Q: The target is RsbR, a modulator protein from Bacillaceae, with this sequence: MPYIQQEKLHAIRENILQRKEELAENKREDLAESHNIYTELTTFRLELLTTYADSLLMEKEAANEVMEQWGNNMANLLVDHGLPLNLALEEISHYRHVIGEIIKEEAKSNDFSFDAFYQIISHFNTIVDNAIQFVSKSYVKDYSEKINYAQYAIDELSVPVVRMTEEIGILPLVGDLDTKRAQHLMESALEKGSQYKLKWLILDLSAVPIIDTMVADQLFKVIAGLQLLGIEVFISGIRPEIAQTMVSLGIKTEEIRSFSSLHQAVQYTNLFTRSLI

The starting minibinder is: SEESEESKEELKRLSKIFDKEFDKLKELKKELKEENGDDDDDEINKIIVKLLIKLQKPYVIMQEAI

Where do they meet?

A: The binder's two helices lie against a mostly helical site that includes nonpolar M214, L228 and L229 and charged E187, D217 and K221. Residues numbered up to 66 are the binder's, and higher numbers are the target's. Every structure and outcome here is computed rather than measured. Each mutant is built on and compared with the reference, the best design so far.

Q: S15 hydrogen-bonds to D217 and K221, and L52 packs against L190 and G225. Is S15G with L52Y expected to increase affinity?

A: No; a large decrease is expected, and no reliable bound arrangement emerges. Glycine may destabilize the first helix, or tyrosine may crowd the interface.

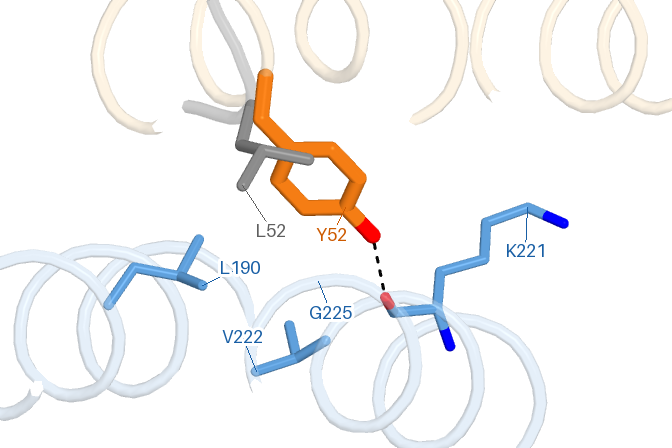
L52Y near L190, K221, V222 and G225, with the old side chain gray, the new one orange and target residues blue. The close-ups each come from a single predicted structure, whose polar contacts are dashed; a bond that most other predictions lack is treated as absent in the text.

Q: Q56 touches Q183 and M186 and hydrogen-bonds to Q218, while K57 grazes Q183. Would Q56L with K57R make binding worse or better?

A: Better, as predicted, so this becomes the reference. L56 meets M186 and K221, and R57 forms a salt bridge with E187. Either added nonpolar packing or the charge pair could be responsible.

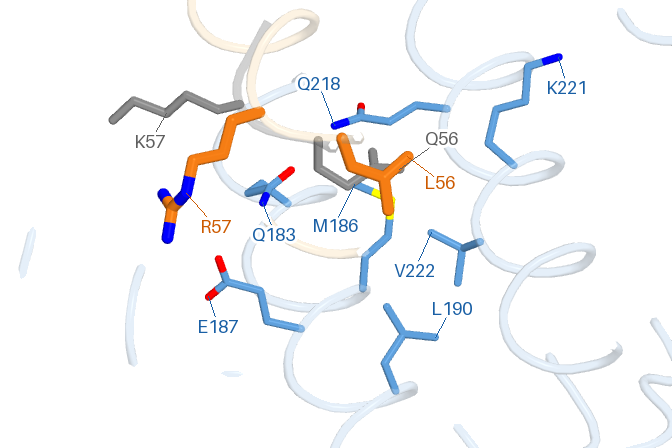
Q56L and K57R near Q183, M186, E187 and K221.

Q: F22, on the first helix, covers A224, G225 and L228. Is F22Q an upgrade or a downgrade?

A: A large predicted downgrade. Glutamine hydrogen-bonds to the A224 backbone but loses G225 and L228. One polar bond seems a poor trade for a ring covering a nonpolar patch.

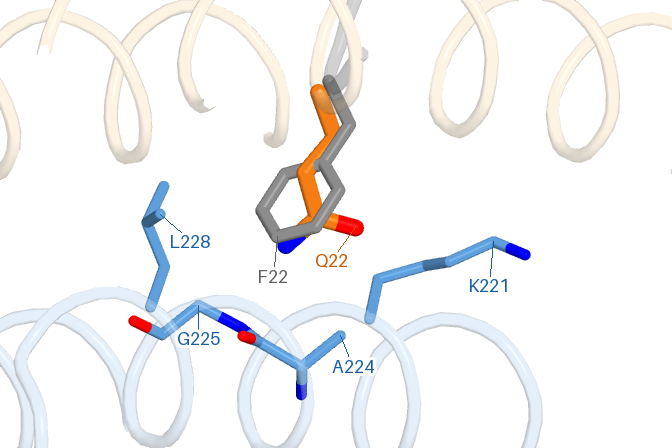
F22Q near A224, G225 and L228.

Q: K29 touches L228 and hydrogen-bonds to its backbone, and V60 rests on T179 and Q183. Is the K29Y, V60Y mutant predicted to bind more strongly?

A: No, it appears to bind more weakly. Y29 keeps the packing without the bond, Y60 finds no lasting contact, and Q63 loses its bond to the T179 backbone. The rings may simply fit poorly.

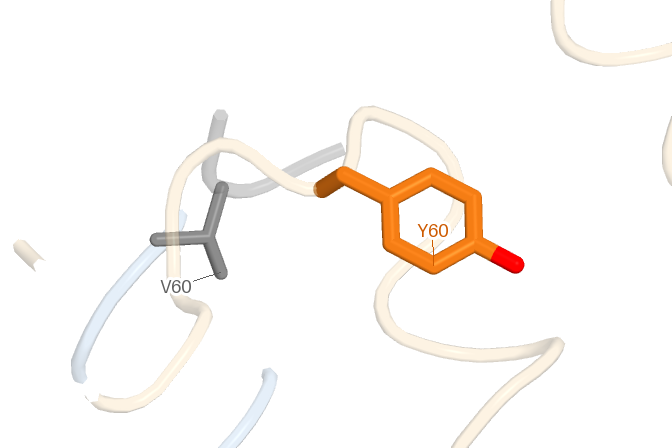
V60Y, with the old binder laid onto the new pose and no target residue close enough to draw.

Q: Q63, late in the second helix, hydrogen-bonds to T179. Is Q63L a gain, a loss or neutral?

A: A predicted gain, and the new reference. Leucine gives up those bonds and packs against M214, whose greasy side chain probably suits it. Elsewhere, N45 gains a bond to the L229 backbone, while L56 leaves M186 and K221.

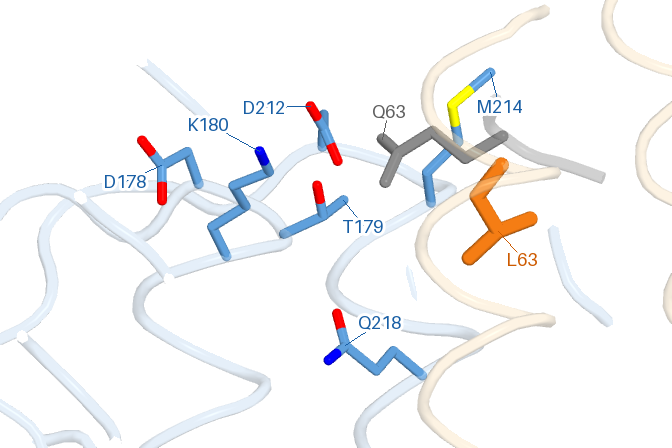
Q63L near T179, M214 and Q218.

Q: F22 still covers its patch, and E64 hydrogen-bonds to T179 and pairs with K180. Is F22M with E64I expected to increase affinity?

A: No; a decrease is expected. M22 reaches only A224, and I64 touches T179 without either polar interaction. Both losses could matter.

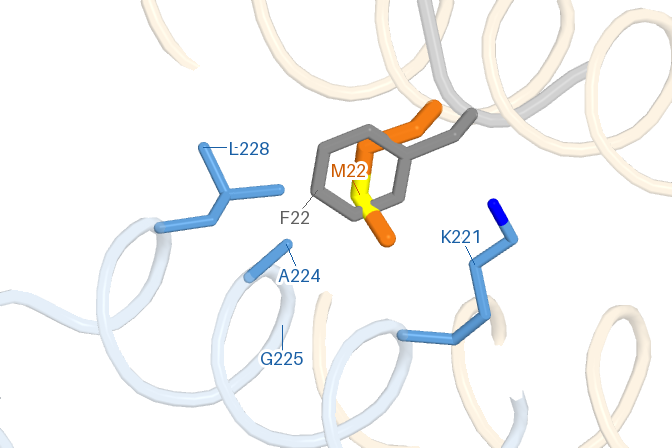
F22M near A224, G225 and L228.

Q: Would F22A alone, at that same patch, make binding worse or better?

A: Far worse, by prediction. Alanine holds no steady contact, suggesting that this position needs bulk as well as nonpolar character.

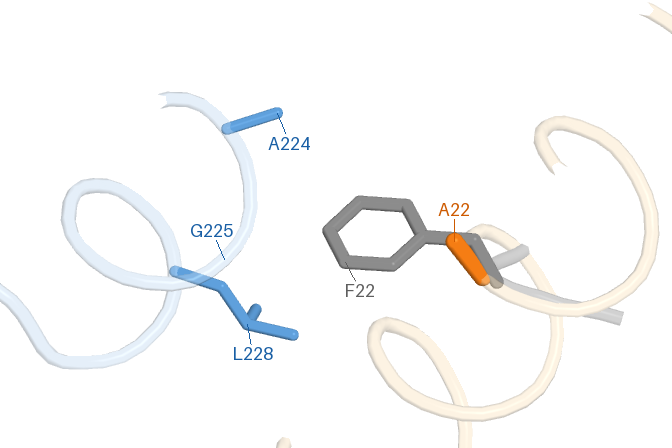
F22A near A224, G225 and L228.

Q: S15 bonds to D217 and K221, and D42 forms a salt bridge with K197 in a target loop. Is S15Y with D42W an upgrade or a downgrade?

A: A steep downgrade in the model. Y15 merely touches D217, W42 lies against S194 and K197, and D19 loses its salt bridge to K221. Bulky rings seem to disrupt these polar pairings.

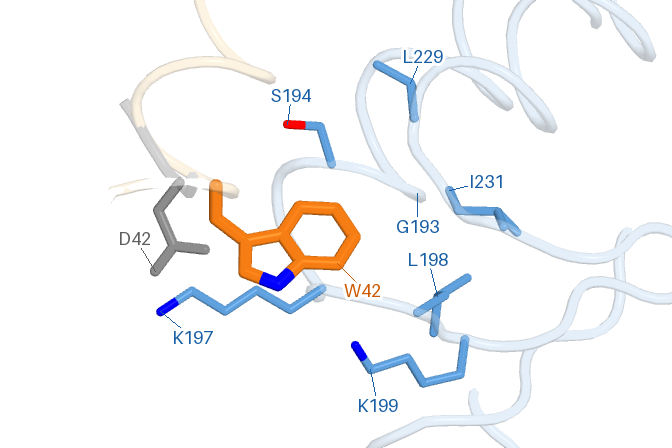
D42W near S194, K197 and L229.

Q: F18 packs against K221, and L56 now against V222. Is the F18L, L56F mutant predicted to bind more strongly?

A: No, it appears weaker. L18 keeps K221, and F56 meets L190 and K221, but F22 slips off G225 and L228. The reshaped packing may shift the binder.

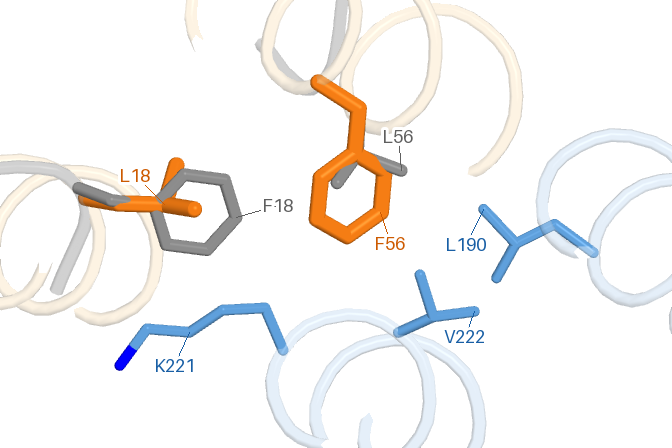
L56F and F18L near L190, K221 and V222, with the old binder laid onto the new pose.

Q: K26 touches L228, and I48 touches L228 and L229. Is K26W with I48Y a gain, a loss or neutral?

A: A large predicted loss. W26 reaches Q227 and L228, but Y48 and N45 both lose L229. There may be too little room for the added bulk.

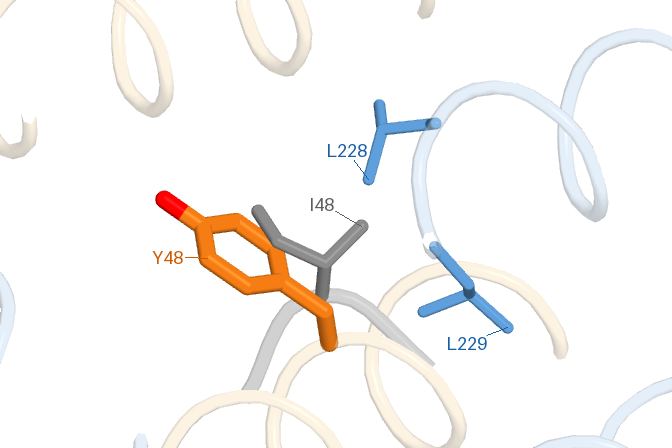
I48Y near L228 and L229, with the old binder laid onto the new pose.

Q: L11 sits against T213, M214 and D217, and E64 engages T179 and K180. Is L11F with E64Q expected to increase affinity?

A: No real change is expected, so the reference stays. F11 keeps those neighbours and adds L249, while Q64 keeps T179 but loses the salt bridge. The effects may be small or may cancel.

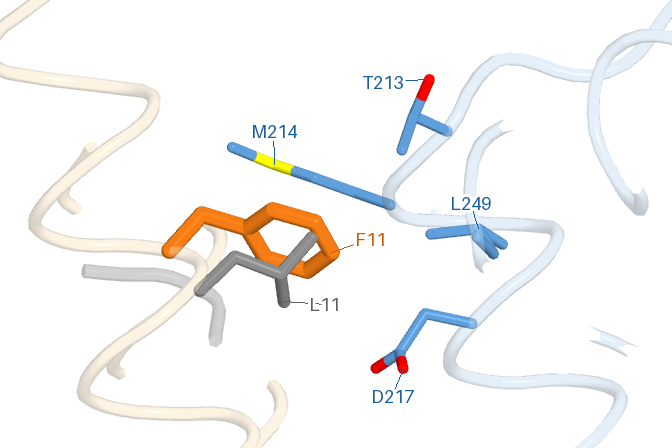
L11F near T213, M214, D217 and L249.

Q: With L11 on that surface and S15 bonded to D217 and K221, would L11Q with S15Y make binding worse or better?

A: Much worse, the prediction says. Q11 has no stable contact, Y15 only brushes its neighbours, and the D19 salt bridge disappears again. Both S15Y mutants lose it, hinting that tyrosine disturbs this polar cluster, though lost packing at 11 may also count.

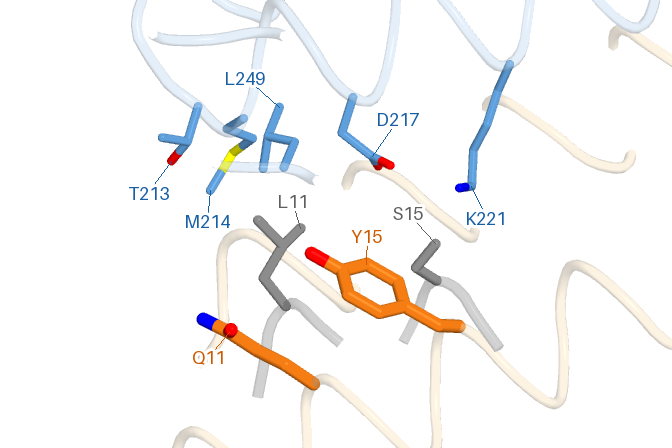
L11Q and S15Y near T213, M214, D217 and K221.

Q: K20 has no regular target partner, and K26 touches L228. Is K20E with K26R an upgrade or a downgrade?

A: Neither; a predicted sideways move that is not kept. E20 stays clear of the target, and R26 touches L228, presumably using its long stem as lysine does.

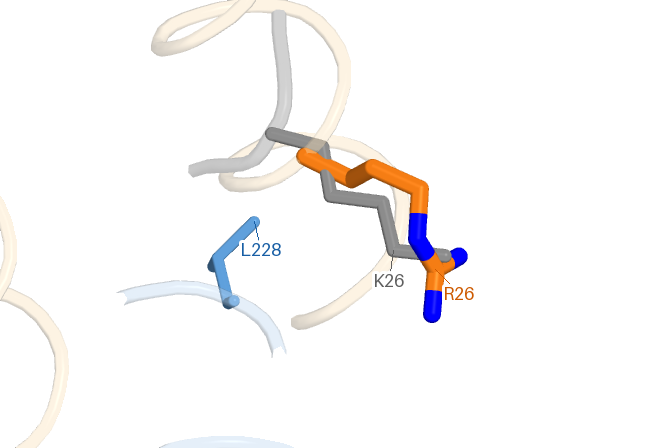
K26R near L228.

Q: K26 touches L228, and V60 now touches T179, Q183 and Q218. Is the K26R, V60T mutant predicted to bind more strongly?

A: Yes, it appears stronger and becomes the reference. R26 stays on L228, while T60 hydrogen-bonds to Q183 and Q218. Threonine adds a hydroxyl within a valine-like shape. That is the likelier cause, given the previous mutant, but V60T is never tested alone.

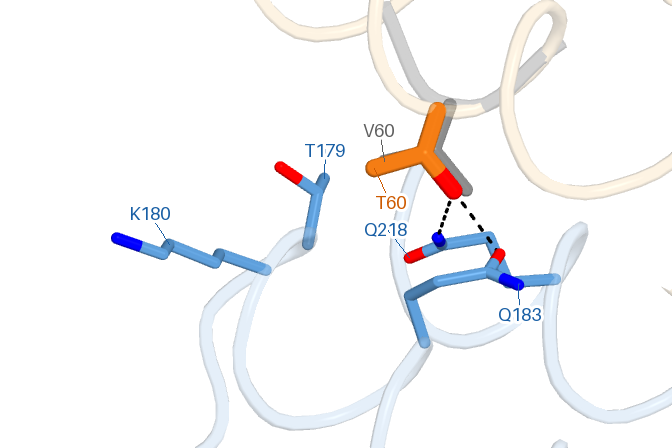
V60T near T179, Q183 and Q218.

Q: D42 pairs with K197, and I53 packs against E187 and E191. Is D42Y with I53V a gain, a loss or neutral?

A: Neutral in the prediction, so the reference stands. Y42 touches K197 without a salt bridge, and V53 keeps only E187. The contacts do not explain why these losses cost so little.

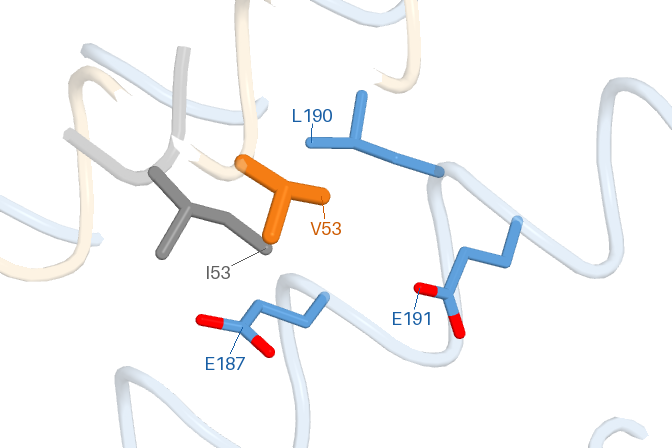
I53V near E187, L190 and E191.

Q: Which design is best overall?

A: The one carrying K26R, Q56L, K57R, T60 in place of V60, and Q63L. It has a confidently modelled interface and is predicted to bind far better than the start: SEESEESKEELKRLSKIFDKEFDKLRELKKELKEENGDDDDDEINKIIVKLLIKLLRPYTIMLEAI

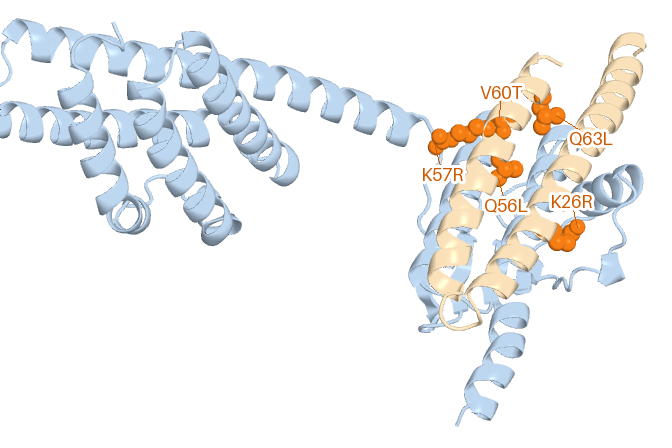
The final complex, with the target pale blue, the binder pale orange and the changed side chains as orange spheres.

Q: What does this target want from a binder?

A: The predictions favor nonpolar packing with well-placed polar partners. The clearest cases are phenylalanine at 22, over A224, G225 and L228, and leucine at 63, against M214. Evidence from paired substitutions supports leucine or phenylalanine at 11, aliphatic residues at 48, 52 and 56, serine at 15 with D19 beside K221, arginine at 57 facing E187, and threonine at 60 between the target's glutamines. Position 26 accepts lysine or arginine, and the salt bridges at 42 and 64 look dispensable. The predictions argue against a small or polar residue at 22 and, less certainly, against large rings at 15, 48, 52, 56 or 60.